The target is a TIGR02301 family protein from Hyphomicrobiales.

Target sequence: MTRANRLRYVFAAALCLAVTTPATAQTVQPPYEARLIRLSEIVGSVHYLRTLCLKTDEGWRTKMQALIDLEATDPERRARFVAAFNKGYRSFASVHRKCNTVAIEAEELYRKQGLELASEIIARYGN

Starting nanobody, numbered sequentially along the chain: QVQLVESGGGLVQPGGSLRLSCAASGFTSDDDVSGWFRQDPGKEREFVAALSWEGVPIAYADSVKGRFTISRDNAKNTLYLQMNNPKPEDTAVYYCARTADYIGPYKPSTYDYWGQGTQVTVSS

The predicted pose of the binder on its target:
Amino acid sequence: MTRANRLRYVFAAALCLAVTTPATAQTVQPPYEARLIRLSEIVGSVHYLRTLCLKTDEGWRTKMQALIDLEATDPERRARFVAAFNKGYRSFASVHRKCNTVAIEAEELYRKQGLELASEIIARYGN
Amino acid sequence: QVQLVESGGGLVQPGGSLRLSCAASGFTSDDDVSGWFRQDPGKEREFVAALSWEGVPIAYADSVKGRFTISRDNAKNTLYLQMNNPKPEDTAVYYCARTADYIGPYKPSTYDYWGQGTQVTVSS
């Protein structure tokens, strides 16, 4: 169930190695699941707002895609990350069609929240 | 029941223009990403462009940026690809497709519905 990647390896490695047995593994949600779902939502918003105002998102979407490709081999789990990303994207795309001061301020706010959340995940679930 | 039908393909001169259309019918979802892909014989499908349901381009392949424009007319339920300044390497069968996946619009495997394709030939 658990896949090795930088974030998942760091977060899950100690837990999985300590308790796993050769018996059929049960499905276990990682302790960081809710924060990763929220991160996906934030990245969806940031992706839209940067595309709207800067004409490029500077890799935010592709970094999230790479994380999901490593973390979510299970289709149901992947669908939850995709749904969160779509929600974040649409929360701005449905009402903000022009780059203005509000969109610029929203991009900065959500970018800061995303960086803070990523740092929190590393601090709590890292070594 | 659900159907995507491409049209507008044909022969075009380098430096000219061509507009492809994709008519959609039978879909009940209003939150899908729409995409254009293209394929040379014997090769895998190559991503060209994707458009959110809200009508905002999500991505363009680097090879077409600045030359191709993806758009949609919601009243006609029709997706478009405007091909300006086409080059001989743009010769391919072009497919439209739909997916719910806003994160990964590059991968053909994420797309649930496909059209039958329309040939575009750019003369050399």
């Amino acid at each position: 169930m658990t896949r090795a990647n930088r974030l998942r390896y760091v977060f899950a490695a100690a837990l999985c190695l300590a308790v796993t047995t050769p018996a059929t593994a049960q499905t276990v949600q990682p302790p960081y699941e809710a924060r990763l779902i929220r991160l996906s939502e934030i990245v969806g918003s940031v992706h839209y707002l940067r595309t709207l105002c800067l004409k490029t998102d500077e890799g935010w979407r592709t970094k999230m895609q790479a994380l999901i490709d490593l973390e979510a081999t299970d289709p149901e789990r992947r669908a939850r990350f995709v749904a969160a990303f779509n929600k974040g994207y649409r929360s701005f795309a449905s009402v903000h069609r022009k780059c203005n001061t509000v969109a610029i301020e929203a991009e900065e706010l959500y970018r800061k929240q995303g960086l803070e959340l990523a740092s929190e995940i590393i601090a709590r679930y890292g070594n | 029941q659900v159907q995507l039908v491409e049209s507008g393909g044909g022969l075009v001169q380098p430096g000219g223009s061509l507009r492809l259309s994709c008519a959609a019918s039978g879909f009940t979802s209003d939150d899908d990403v729409s995409g254009w892909f293209r394929q040379d014989p014997g090769k895998e499908r190559e991503f060209v462009a994707a458009l959110s349901w809200e009508g905002v381009p999500i991505a363009y392949a680097d090879s077409v940026k600045g030359r191709f424009t993806i758009s949609r007319d919601n009243a006609k339920n029709t997706l478009y690809l405007q091909m300006n300044n086409p080059k001989p390497e743009d010769t391919a069968v072009y497919y439209c497709a739909r997916t719910a996946d806003y994160i990964g619009p590059y991968k053909p495997s994420t797309y649930d519905y496909w059209g039958q394709g329309t040939q575009v030939t750019v003369s050399s």

All structures and outcomes described here are computed, so every statement about binding is a prediction and none is a measurement.

Design 1 introduces I58L in CDR2 with D101E and K107A in CDR3, and the modelled interaction gets weaker. In the starting nanobody, D101 forms a salt bridge with target R78 and rests against V82, while K107 pairs with target D69. I58 only grazes the target. Alanine cannot pair with an acid, and glutamate keeps the charge at position 101 but carries it farther from the backbone. The variant has no reliable pose, so its contacts cannot be read and no single mutation can be blamed. The starting nanobody remains the working design.

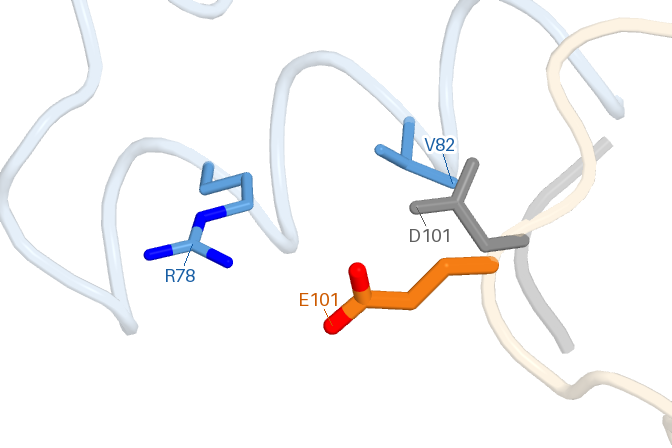
D101E beside target R78 and V82, with the old side chain in gray, the new one in orange and target residues in blue. Throughout, dashed lines are the polar contacts of just the one model drawn; some don't hold up in repeat predictions, and the text doesn't count them.

Design 2 makes the single CDR2 mutation E54D, which is expected to hurt. E54 forms a salt bridge with target R90, lies against A93 and has a backbone-mediated hydrogen bond with R97. Aspartate has the same charge but is a methylene shorter, and may not reach these partners from this loop arrangement. No dependable pose is available to confirm that, and the mutation is set aside.

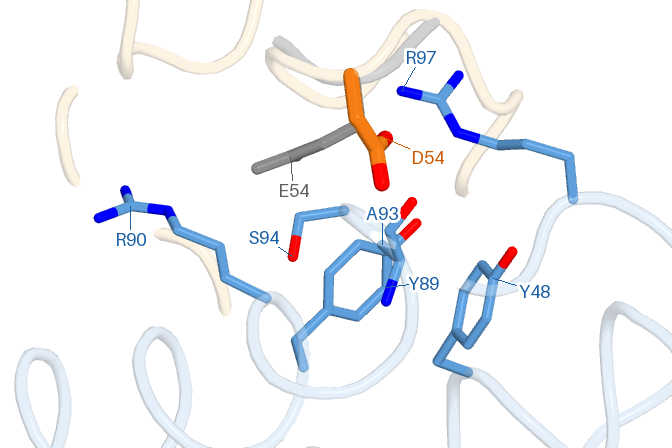
E54D laid onto the earlier design's pose, with target Y48, Y89, R90, A93, S94 and R97.

Design 3 combines E54I with the CDR3 mutations Y102W and Y106L, and again the modelled interaction weakens. Y102 sits against a helical patch of the target made of F85, N86, Y89 and R90, and Y106 both leans on and hydrogen-bonds to target R61. The mutations remove the acid facing R90, enlarge the ring at 102 and take away the polar group at 106. Any of these could matter, but the complex is too uncertain to say which. None is kept.

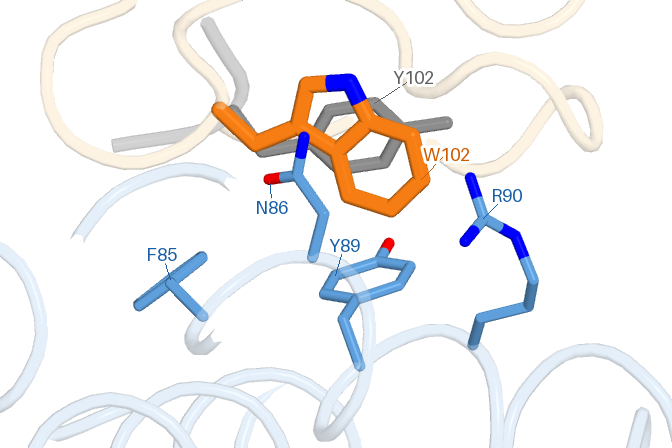
Y102W with target F85, N86, Y89 and R90.

In design 4, E54L, V56Y and G104H together are expected to hurt. Leucine cannot replace the salt bridge between E54 and target R90. The other mutations put rings where V56 meets target Y48 and where G104, in CDR3, just brushes target Q65. Lost charge pairing and crowding are both plausible, though the model cannot place this variant with confidence. The working design is unchanged.

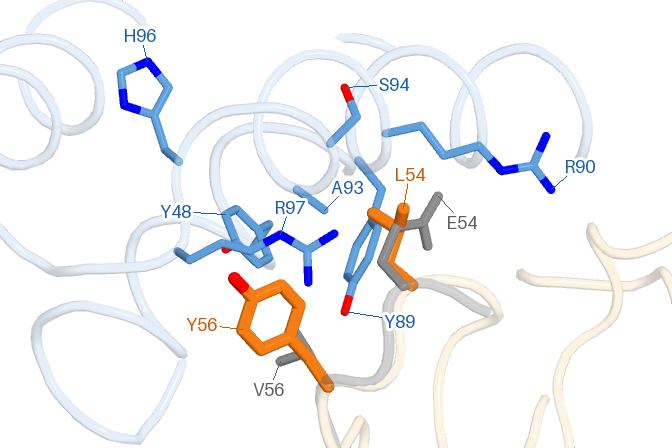
E54L and V56Y laid onto the earlier design's pose, with target Y48, Y89, R90, A93, S94, H96 and R97.

Design 5 reverses a charge with E54R, and the modelled interaction gets weaker. The original glutamate lies by target R90 and R97, so an arginine here would bring positive charge to an already basic surface. Repulsion is a reasonable inference, although no trustworthy pose shows it. E54 stays.

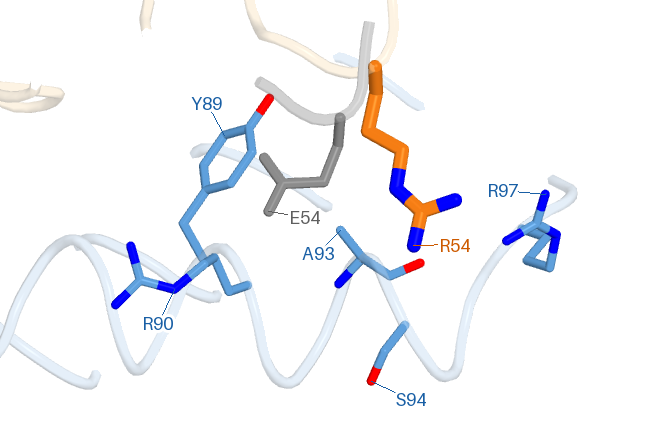
E54R with target Y89, R90, A93, S94 and R97.

With D31S in CDR1, design 6 leaves the modelled interaction about the same. D31 engages target R90 through a salt bridge, packing and a backbone hydrogen bond, whereas serine hardly reaches it. The pose shifts, so that binder P105 comes to rest on target R61 and binder Y106 loses its hydrogen bond to that arginine. The salt bridge appears dispensable here, or is offset by the rearrangement. The mutation is not carried forward.

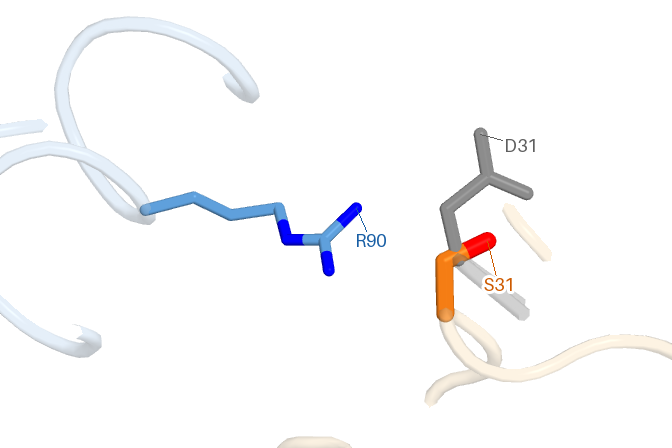
D31S with target R90.

Design 7 carries K107N, which is expected to make little difference. The lysine's salt bridge with target D69 disappears, the asparagine finds no lasting partner, and the pose shifts. Exposed ion pairs often contribute little because water solvates the separated charges well, which may be the case here. The starting nanobody is still the working design.

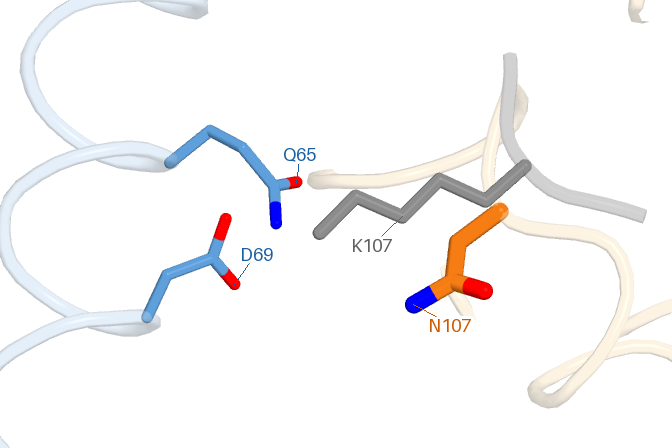
K107N with target Q65 and D69.

Design 8 pairs E54D with P57S, both in CDR2, and the modelled interaction gets much stronger. P57 only skims target T51, but S57 hydrogen-bonds to target H47 and R61 and packs against H47 and Y89. D54 gives up the glutamate's contacts with R90, A93 and R97, and instead lies against target Y89 and hydrogen-bonds to it. In the shifted pose, binder V56 reaches target L52 and binder P105 meets R61. Binder S52 stops packing on Y89, and the backbone hydrogen bond with R61 passes from binder I103 to Y102.

Since E54D alone is unfavorable in design 2, P57S makes the difference between these variants, although it is not tested without D54. Replacing proline frees the backbone and adds a hydroxyl, which may let the loop settle where the shorter acid has a partner. This becomes the working design.

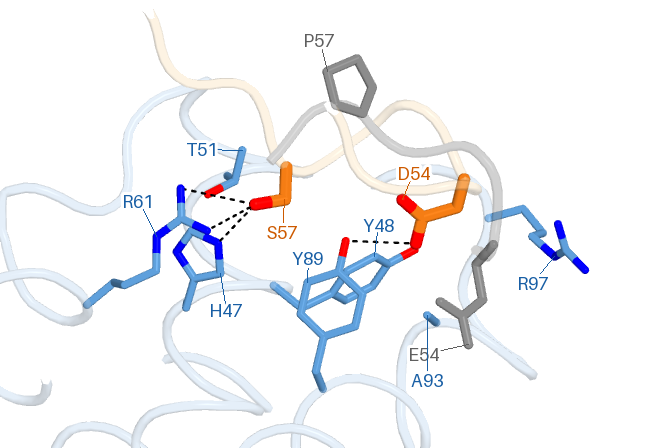
E54D and P57S with target H47, Y48, T51, R61, Y89, A93 and R97.

Design 9 adds Y106G, which is expected to hurt considerably. In the working design, Y106 hydrogen-bonds to target R61 and lies along T62 and Q65. Glycine removes the whole side chain and makes CDR3 more flexible, and no reliable pose remains. With these particular neighbors, the loop seems to depend on the tyrosine, so it is retained.

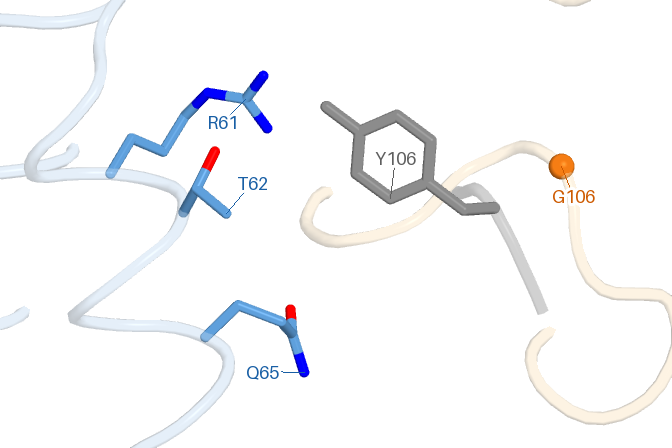
Y106G with target R61, T62 and Q65.

Design 10 combines S52Y in CDR2 with Y102V, and the modelled interaction gets much weaker. Binder S52 hydrogen-bonds to target Y89, while Y102 covers target F85, N86 and Y89 and makes backbone hydrogen bonds with R61 and N86. A short, branched valine could not cover the same surface, which makes it a plausible cause. The mutations are not separated, however, and the variant's placement is uncertain. Design 8 remains the working design.

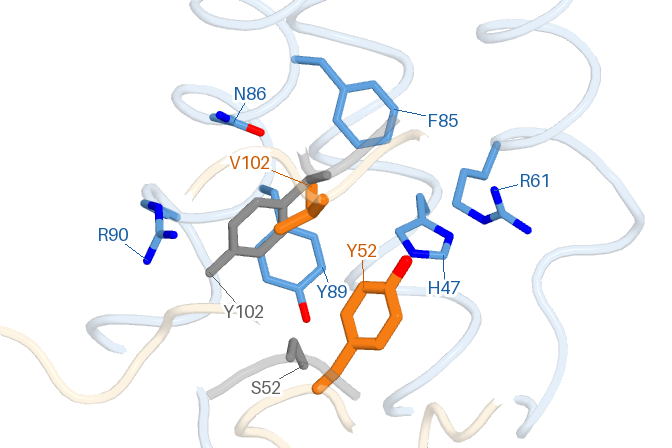
Y102V and S52Y with target H47, R61, F85, N86, Y89 and R90.

In design 11, S52W alone is expected to help. The serine's hydrogen bond to target Y89 gives way to an indole ring packed against Y89 and R61. Nearby, binder W53 gains contact with target A93, Y102 packs on R90, and the backbone hydrogen bond with R61 returns from Y102 to I103. Binder S57 loses its packing on H47 and its hydrogen bond to R61. Broad rings suit both tyrosine and arginine partners, and the added packing apparently outweighs the lost polar contacts. This is the new working design.

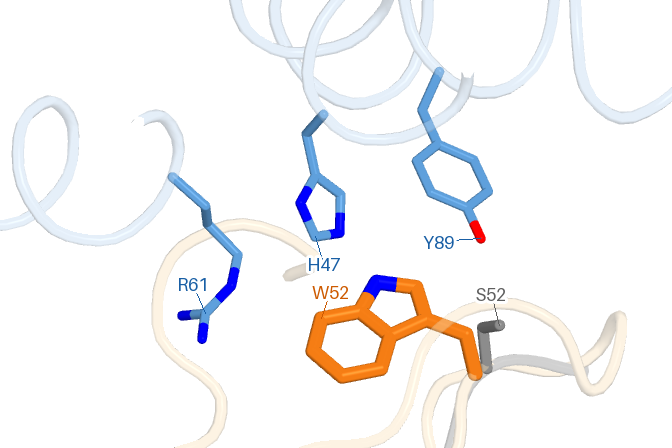
S52W with target H47, R61 and Y89.

Design 12 makes the mutation D54K, and the modelled interaction gets weaker. D54 packs on and hydrogen-bonds to target Y89 and has a backbone hydrogen bond with R97, whereas lysine holds no stable contact. The neighbors rearrange: binder S57 trades its bond to target H47 for bonds to T51 and Y89, V56 leaves T51, and W53 meets R90. As with E54R, a positive side chain seems poorly suited to this arginine-bearing part of the target. D54 is kept.

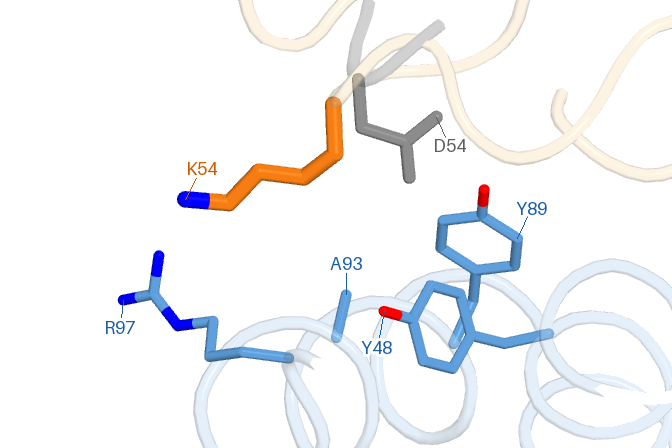
D54K with target Y48, Y89, A93 and R97.

Design 13 brings together W52Y, G104S and Y106G, and the modelled interaction gets stronger. Y52 keeps the packing on target Y89 but not the tryptophan's contact with R61. Where G104 scarcely meets the target, S104 rests against Q65 and hydrogen-bonds to R78. G106 loses the tyrosine's hydrogen bond to R61 and has no steady partner, but binder P105 now packs on that arginine, and S57 gains a hydrogen bond to Y89.

No mutation can be credited alone. Still, Y106G is very unfavorable in design 9 and is accommodated here, perhaps because S104 and P105 support the loop in its place. The presence of Y52 also points toward Y102V as the likelier problem in design 10. All three mutations enter the working design.

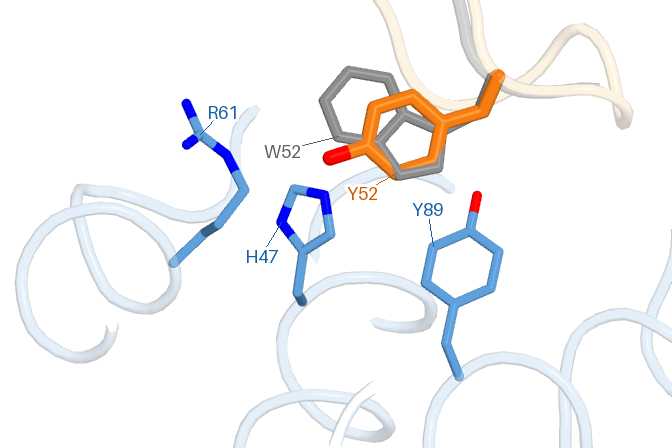
W52Y with target H47, R61 and Y89.

Design 14 restores two starting residues through Y52S and S57P and adds I103L in CDR3, a combination expected to hurt badly. L103 reproduces the contacts of isoleucine, packing against target M64, Q65, I68, V82 and F85 and keeping the backbone hydrogen bond with R61. S52 still touches target Y89 and hydrogen-bonds to it. P57, however, loses the serine's bonds to H47 and Y89 and only skims T51. Binder W53 also leaves Y89, and V56 leaves target Y48 and L52. The losses cluster in CDR2, suggesting that the reversions matter more than the leucine. The working design stands.

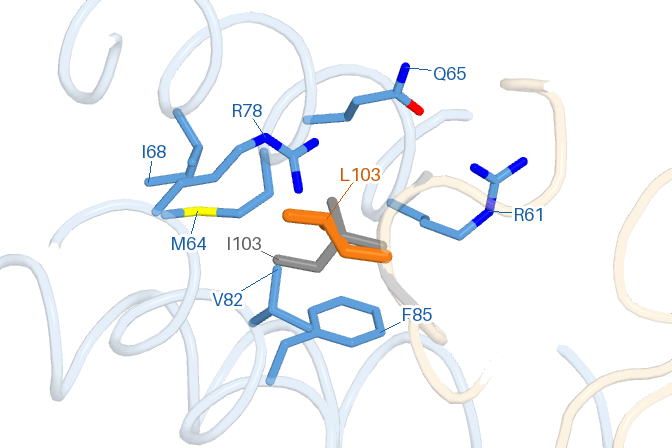
I103L with target R61, M64, Q65, I68, R78, V82 and F85.

With Y52R and S57G, design 15 gives a weaker modelled interaction. R52 still packs on target Y89 and gains a hydrogen bond to H47, but it brings its positive charge close to target R61. G57 lacks the hydroxyl that bonds to H47 and Y89, and binder W53 loses contact with Y89. Repulsion and lost hydrogen bonds could both contribute, and neither mutation is kept.

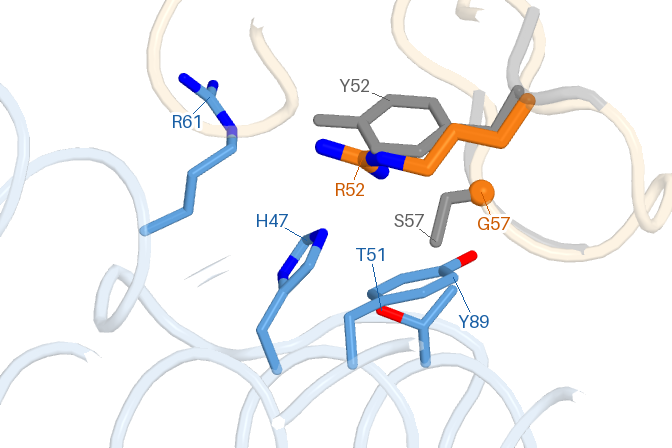
Y52R and S57G with target H47, T51, R61 and Y89.

The best design overall is design 13, which differs from the start by S52Y, E54D, P57S, G104S and Y106G. Its modelled interaction is much stronger than that of the starting nanobody, and its interface is predicted with confidence.

Final sequence: QVQLVESGGGLVQPGGSLRLSCAASGFTSDDDVSGWFRQDPGKEREFVAALYWDGVSIAYADSVKGRFTISRDNAKNTLYLQMNNPKPEDTAVYYCARTADYISPGKPSTYDYWGQGTQVTVSS

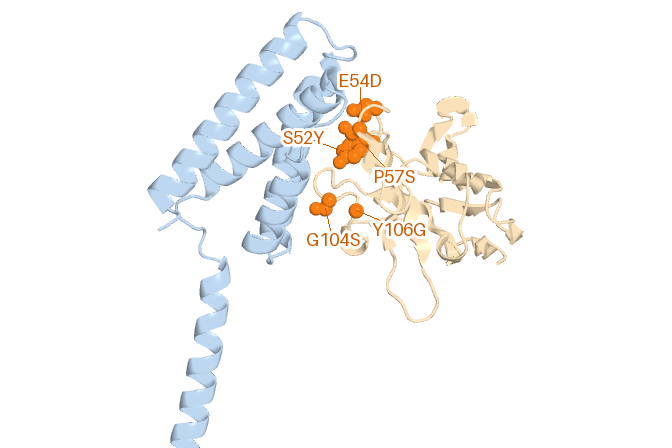
The whole final complex, with the target in pale blue, the binder in pale orange and side chains that differ from the start as orange spheres.

The predictions favor a binder that surrounds target Y89 with CDR2 and lays CDR3 against the neighboring helical surface. In CDR2, they favor an aromatic ring at 52, aspartate at 54 together with serine at 57, and retention of W53 and V56, the latter against target Y48, T51 and L52. In CDR3, the preferred design keeps tyrosine at 102 across target F85, N86, Y89 and R90, and a branched hydrophobic side chain at 103 against M64, I68, V82 and F85. It also offers D101 and a small hydroxyl at 104 to target R78, with P105 resting on R61.

The salt bridges from binder D31 and K107 appear less important, since either can be removed from the starting nanobody with little predicted effect. The predictions argue against positive charge at 54 and, less directly, against arginine at 52, proline or glycine at 57, and replacing Y102. They also caution against making E54D or Y106G in isolation, as each appears in an improved design only alongside changes to its neighbors.